# Side-chain substitutions in a minibinder against RimI

The target was the bacterial ribosomal protein S18 acetylase RimI.

Target sequence: MTASQLTIRPAQPDDVAAIFGMIHELAVFEKLEHMMEGNEAMLRDSLFGAHPACEALVGEADGAVRTFALFFHNYSTFLCRKGLYLEDLYVKQDSRGKGYGKQMLAALAQLALQRDCGRFEWSVLDWNANAISFYQGVGAELLPDWRICRVTGDALAQLSRA

Starting binder sequence: KKKRDKKFDRITVFTYRKGESFEPLKKHIDEVRKKYGLPEVEYEFDFDKPFHLEVYGDDKALVVTSQYDPEDDVVVYLAAEYDLEDED

Predicted structure:
């Protein structure tokens, strides 16, 4: 019996189309595709431009990209250390049930330790009981006392004039 | 030098149930060592014990760690390859 194998590596420019396709698949799953305003060119610039906003890992199995994780650094003032924030983790539907999501999280945790990050964190939709159970199984703690505050579009423009 | 920054290159992940042969992982370690000219080292796999191996060359490193997954009753090995960069 051969062991299961996944090769996890930093994304490269040639991966952008596959990553963007998976972002679209994730948006459909979360019923949020109406909120998509980005495109491949914007994603390419964000990952590989002169001033990257984020980074990504991809996981390959059987000669094809099956999963990606998109992340960036944030900061903890209480720790005085940077952190690793996971924006998106997605495994293609036909590749699920093989442990790839957990393996991607493990790779990100290893990267966070290598970079001397003080924490590794993300958010999860409150209705997604399966994802919440999965994350708690890998040792994540839900933080019920914190809420995300977000200002966008016209409200952001109006706030800038205050 | 051990104080050089490690830049992540790739991680190959192997998942094992108790009783499965470690030959694929052993072969992978040997291939990476040959590919980068890393020194030969002695090691032994044991499903019931944590594993940790670090091999350093002039500009590459291989770090292999393991973790038991009680949910699926498997041991997951992460074989990470790094580029070693000078600190400035």
């Amino acid at each position: 019996m051969t062991a299961s194998q996944l090769t996890i590596r930093p994304a490269q420019p040639d991966d952008v189309a596959a990553i963007f396709g998976m972002i679209h698949e994730l948006a459909v799953f979360e019923k949020l595709e109406h909120m998509m305003e980005g495109n491949e060119a914007m994603l390419r610039d964000s990952l590989f431009g002169a001033h990257p906003a984020c980074e990504a890992l991809v996981g390959e199995a059987d000669g094809a990209v099956r999963t990606f994780a998109l992340f960036f650094h944030n900061y903890s003032t209480f720790l005085c250390r940077k952190g690793l924030y996971l924006e998106d983790l997605y495994v293609k539907q036909d590749s699920r049930g093989k442990g790839y999501g957990k393996q991607m999280l493990a790779a990100l945790a290893q990267l966070a330790l290598q970079r001397d990050c003080g924490r590794f964190e993300w958010s999860v939709l409150d209705w997604n009981a399966n994802a919440i159970s999965f994350y708690q199984g890998v040792g994540a703690e839900l933080l019920p006392d914190w809420r995300i505050c977000r200002v966008t579009g016209d409200a952001l423009a109006q706030l800038s004039r205050a | 030098k051990k104080k050089r920054d490690k830049k992540f290159d790739r991680i190959t992940v192997f998942t094992y149930r108790k009783g499965e042969s470690f030959e694929p992982l052993k072969k992978h370690i040997d291939e990476v060592r040959k590919k980068y000219g890393l020194p030969e080292v002695e090691y032994e796999f044991d499903f019931d014990k944590p594993f940790h191996l670090e091999v350093y060359g002039d500009d590459k490193a291989l770090v292999v760690t393991s973790q038991y997954d009680p949910e699926d009753d498997v041991v997951v090995y992460l074989a990470a390859e790094y580029d070693l960069e000078d600190e400035d």

All structures and binding outcomes described here were predicted by computation, and none was measured.

## F to Y at position 8

The mutant containing F to Y at position 8 was predicted to bind more loosely than the starting design and was set aside. On the binder's first strand, F8 had rested against target R9, P10, L57 and L111. Tyrosine lost R9 but hydrogen-bonded to the target backbone at A107 and L111. These bonds may not have repaid the cost of fitting a hydroxyl into a largely nonpolar site.

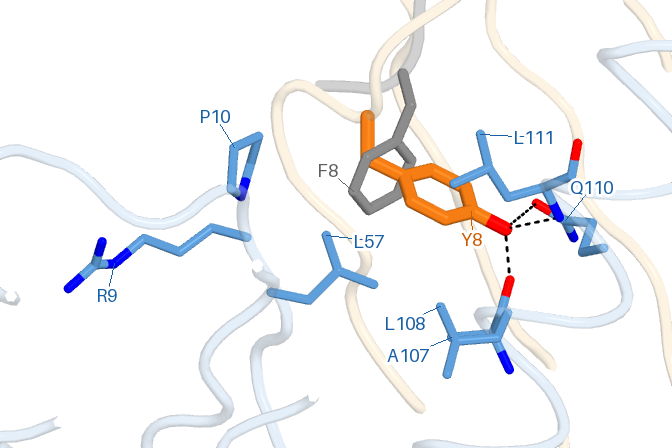
F to Y at position 8, with the old side chain gray, the new one orange and target residues, including P10, L57 and L111, blue. In every panel, a dashed line is a polar contact in that particular model; the description keeps to bonds found in a majority of the models.

## F to Q at position 14

Applied to the starting binder, F to Q at position 14 was predicted to be neutral for binding. Both side chains lay against target Q5, and glutamine added a hydrogen bond to it. The aromatic ring seemed dispensable, but with nothing gained, F14 stayed.

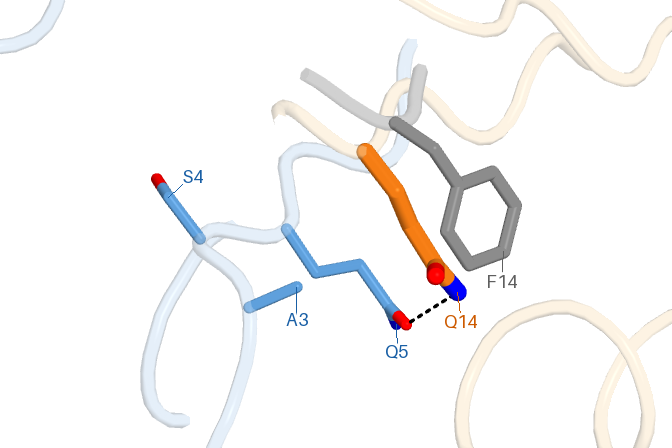
F to Q at position 14, beside target A3, S4 and Q5.

## Q to M at position 67

Modelled binding improved under Q to M at position 67. Glutamine, on the third strand, had made no lasting contact with the target, whereas methionine lay against target helix residue K102. Binder V13 also gained contact with target L6. A nonpolar side chain probably suited the hydrocarbon portion of the lysine better than an amide did. This mutant became the best design so far.

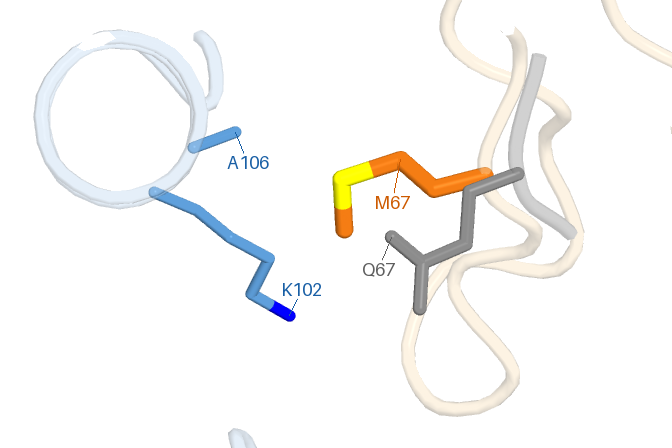
Q to M at position 67, with target K102 and A106.

## E to D at position 20

Binding was computed for E to D at position 20, which hurt it, so E20 was retained. This loop glutamate had no steady partner on the target, and the shorter aspartate only grazed target M1. The contacts did not explain the loss.

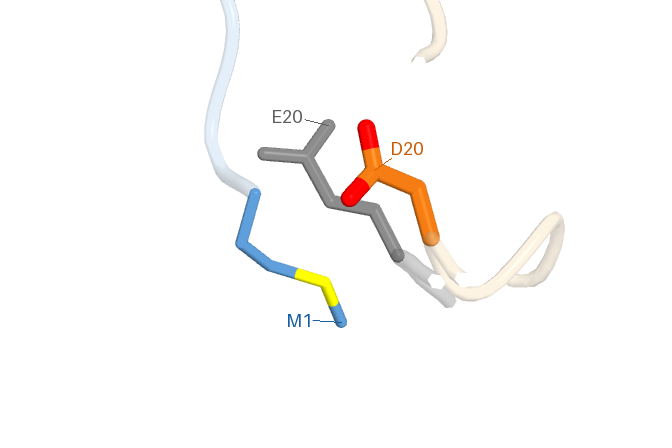
E to D at position 20, near target M1.

## R to D at position 10

Modelling suggested that, with R to D at position 10, the binder lost much of its affinity, and the substitution was dropped. R10, on the first strand, had leaned on target T7. The mutant could not be placed reliably on the target, so repulsion between aspartate's charge and a partner, or its poor fit to a strand, could only be conjectured.

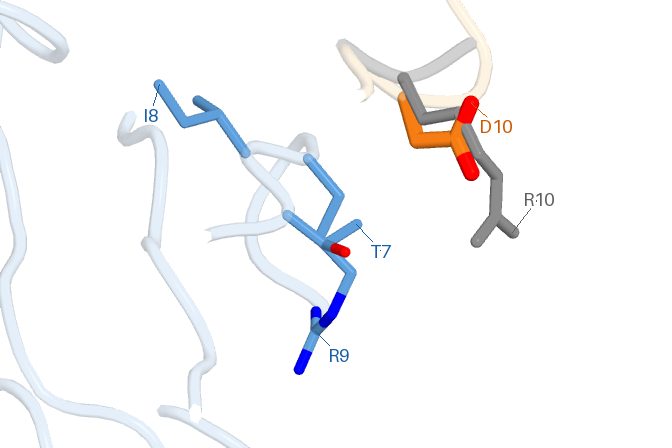
R to D at position 10, with target T7, I8 and R9.

## T to S at position 15

If tested, T to S at position 15 would be expected to come out level with the best design so far. Threonine had hydrogen-bonded to target Q103, while serine only brushed that residue and target T2, A3 and S4. The bond apparently contributed little. T15 was left in place.

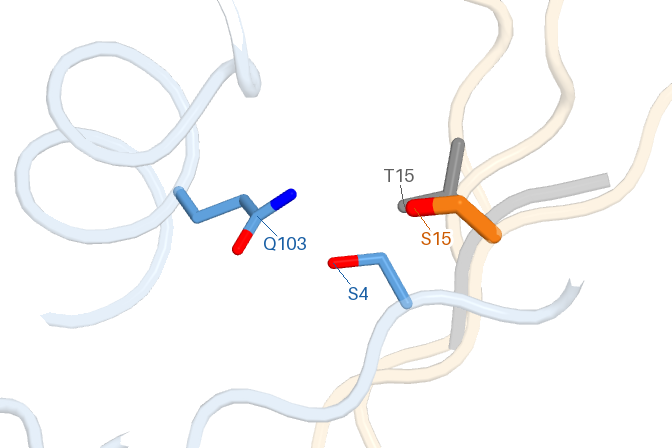
T to S at position 15, with target S4 and Q103.

## R to S at position 10

The sequence containing R to S at position 10 was predicted to bind more loosely, so arginine remained. Serine touched target R9 instead of T7, and packing was lost between binder V13 and target I8, and between binder D69 and target K102. Since both short replacements fared worse, arginine's long side chain may have helped seat the strand.

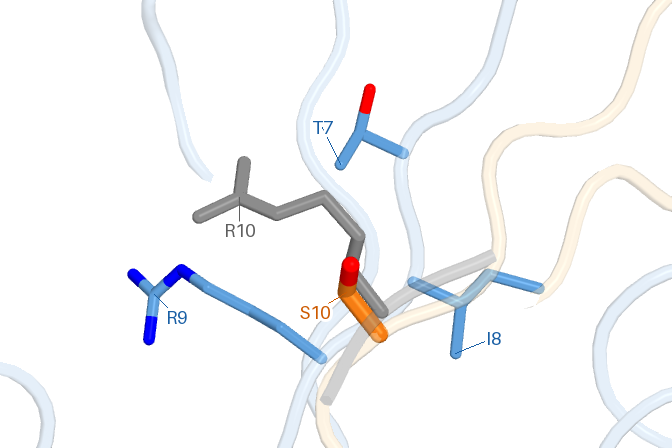
R to S at position 10, alongside target T7, I8 and R9.

## I to W at position 11

I to W at position 11 was predicted to be highly detrimental to binding and was rejected. Isoleucine had paired its backbone with target I8 and set its side chain against target A107. Tryptophan kept both interactions, added packing against target I8, Q110 and L111, and hydrogen-bonded to Q110. However, binder T65 lost its own bond to Q110, and binder V13 lost its packing against target L6. The bulky indole probably crowded the space between the target's strand and helix at its neighbours' expense.

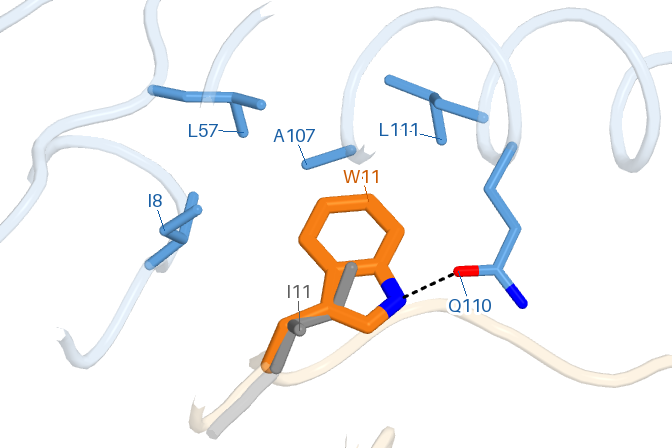
I to W at position 11, among target I8, A107, Q110 and L111.

## E to A at position 71

Predicted binding was preserved under E to A at position 71. The loop glutamate had formed a salt bridge with target K102, which alanine scarcely reached. Binder D69 also engaged that lysine, perhaps making a second carboxylate redundant. The substitution was not carried forward.

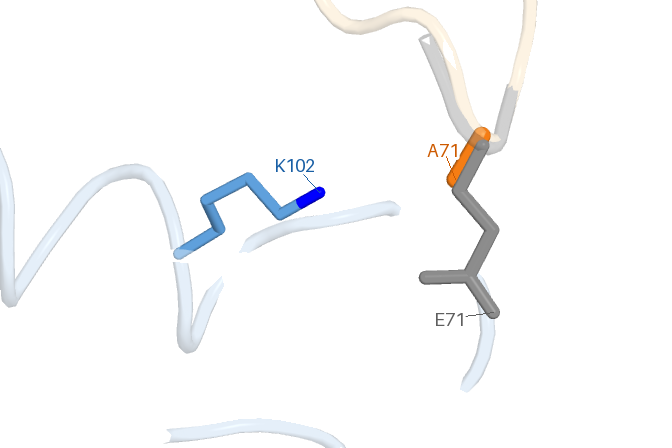
E to A at position 71, near target K102.

## K to E at position 6

Binding was modelled for K to E at position 6, which helped it. The first-strand lysine had made a backbone hydrogen bond with target Q114. Glutamate instead formed a salt bridge with target K82, and met target R115 through packing and a backbone hydrogen bond. Binder R4, F8 and L78 also gained contacts. A negative charge plausibly complemented this basic patch, and the mutant became the best design so far.

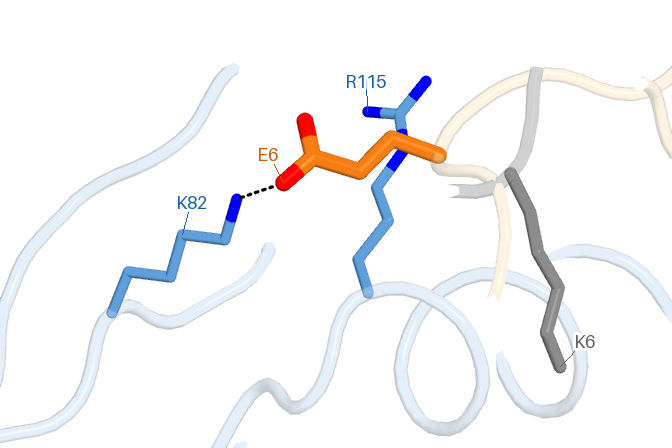
K to E at position 6, with target K82 and R115 and the old binder laid onto the new pose.

## T to H at position 12

Calculations suggested that the binder retained its affinity with T to H at position 12. Threonine had touched target Q5, whereas histidine lay against target T7 and hydrogen-bonded to it. The loss of a bond between binder Y82 and target Q110 may have offset any benefit, and T12 was kept.

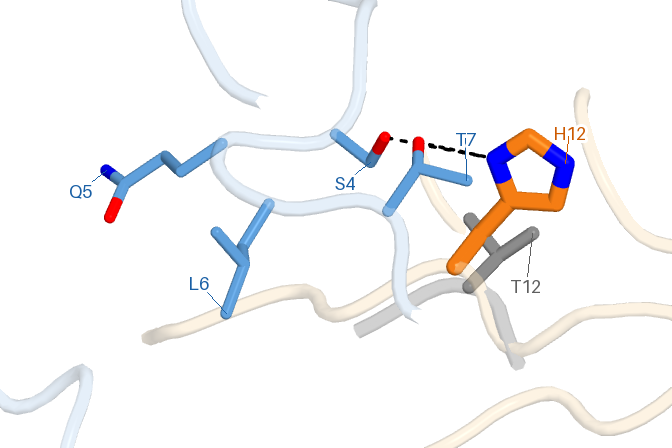
T to H at position 12, beside target Q5, L6 and T7.

## M to W at position 67

M to W at position 67 was expected to finish level with the best design so far. Methionine by now rested on target A106, as did tryptophan in its place, while a few contacts shifted elsewhere. The site seemed to accept hydrophobic side chains of quite different sizes. Methionine stayed.

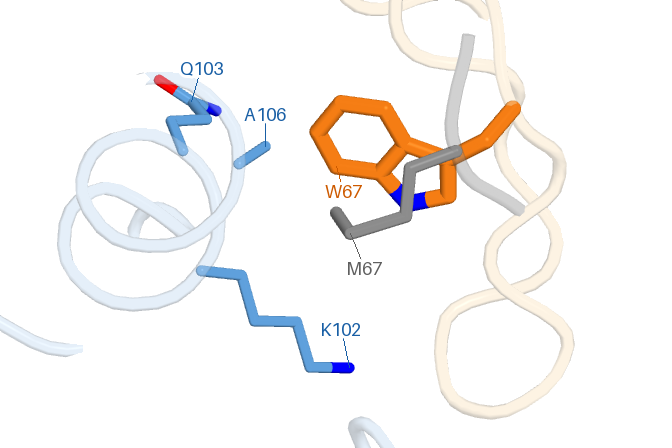
M to W at position 67, with target K102, Q103 and A106.

## L to F at position 78

The mutant containing L to F at position 78 was predicted to bind about as tightly as before and was not adopted. On the fourth strand, leucine had covered target A106 and A107 and made a backbone hydrogen bond with target Q110. Phenylalanine lay against target Q103 and A106, apparently an equivalent way to cover the helix.

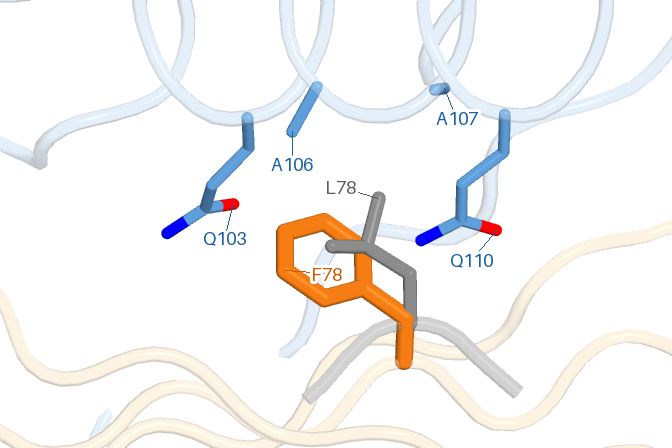
L to F at position 78, with target Q103, A106, A107 and Q110.

## Y to H at position 82

In this binder, Y to H at position 82 was predicted to be severely detrimental, so tyrosine was retained. The fourth-strand tyrosine had hydrogen-bonded to target Q110 while resting against target Q114. Histidine made only a hydrogen bond to Q114, and binder R4 and V13 each lost packing. The smaller ring was probably unable to span both glutamines.

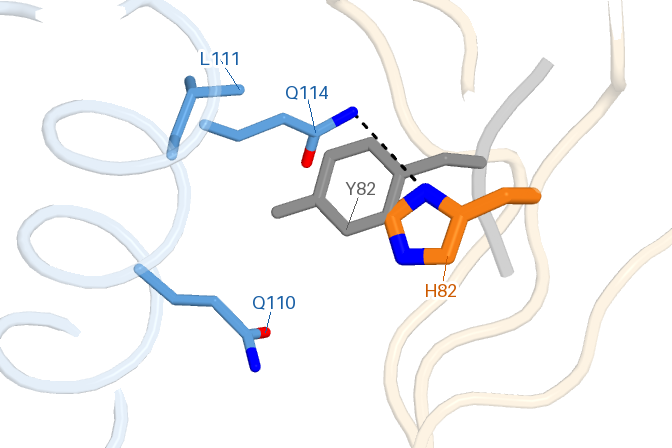
Y to H at position 82, with target Q110, L111 and Q114.

## F to L at position 8

Computed binding improved under F to L at position 8, and this mutant became the best design so far. Phenylalanine had contacted target I8, R9, P10, L57 and L111, of which leucine kept only P10, so the contacts alone did not explain the gain. Taken with the tyrosine result, it suggested that a smaller nonpolar side chain sat more comfortably here.

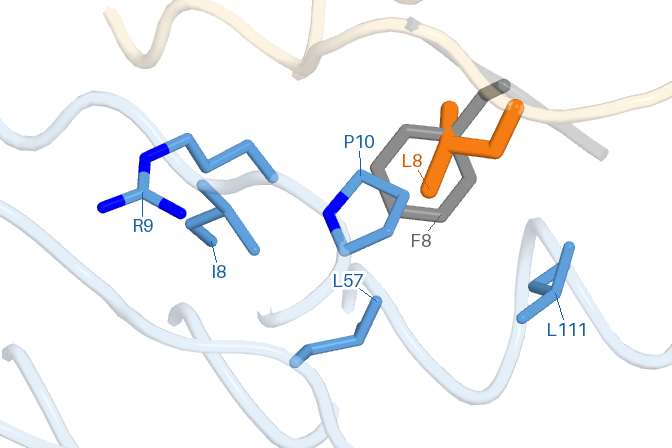
F to L at position 8, among target I8, R9, P10, L57 and L111.

## V to P at position 76

Binding was evaluated for V to P at position 76, which was predicted to hurt it badly, and valine was kept. Valine had hardly reached target Q103. Proline settled against it, but binder V13 lost contacts with target Q5 and I8, and binder T65 lost packing against target Q110. Lacking a backbone NH, proline may have distorted the fourth strand and shifted the sheet.

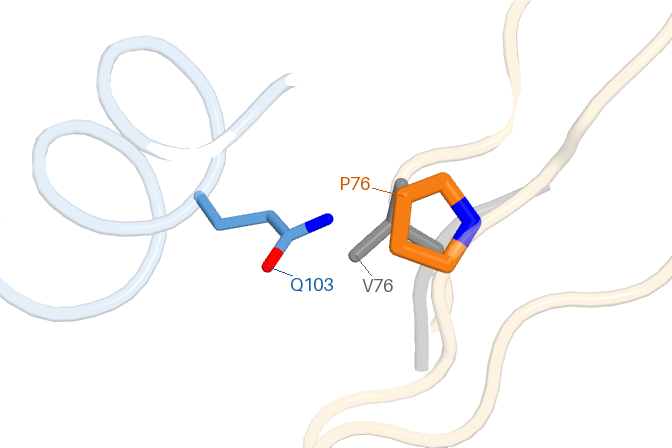
V to P at position 76, beside target Q103.

## The resulting design

The best design overall combined K to E at position 6, F to L at position 8 and Q to M at position 67. It was predicted to bind far better than the start, with a confidently modelled interface.

Final binder sequence: KKKRDEKLDRITVFTYRKGESFEPLKKHIDEVRKKYGLPEVEYEFDFDKPFHLEVYGDDKALVVTSMYDPEDDVVVYLAAEYDLEDED

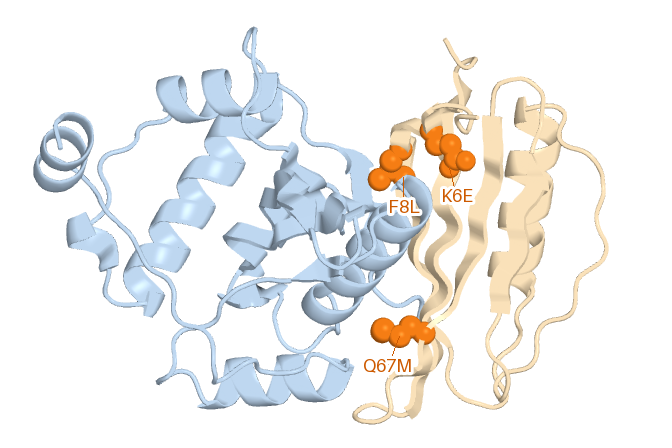
The whole final complex, with the target pale blue, the binder pale orange and the side chains that differ from the start as orange spheres.

## What the predictions favored

The predictions favored a binder whose first strand paired, through the backbones of I11 and V13, with target I8 and L6, while its third and fourth strands covered the adjacent target helix. There, hydrophobic side chains at binder positions 67 and 78 suited target A106. Binder T65 and Y82 hydrogen-bonded to target Q110, and binder D69 paired with target K102. Along the first strand, the preferred residues were an acidic glutamate at 6, a compact leucine at 8, a long arginine at 10 and isoleucine at 11.

Binder positions 12, 14, 15 and 71 tolerated the substitutions tried. The models disfavored tyrosine at 8, short polar or acidic residues at 10, tryptophan at 11, aspartate at 20, proline at 76 and histidine at 82. Fit appeared to matter more than added contacts.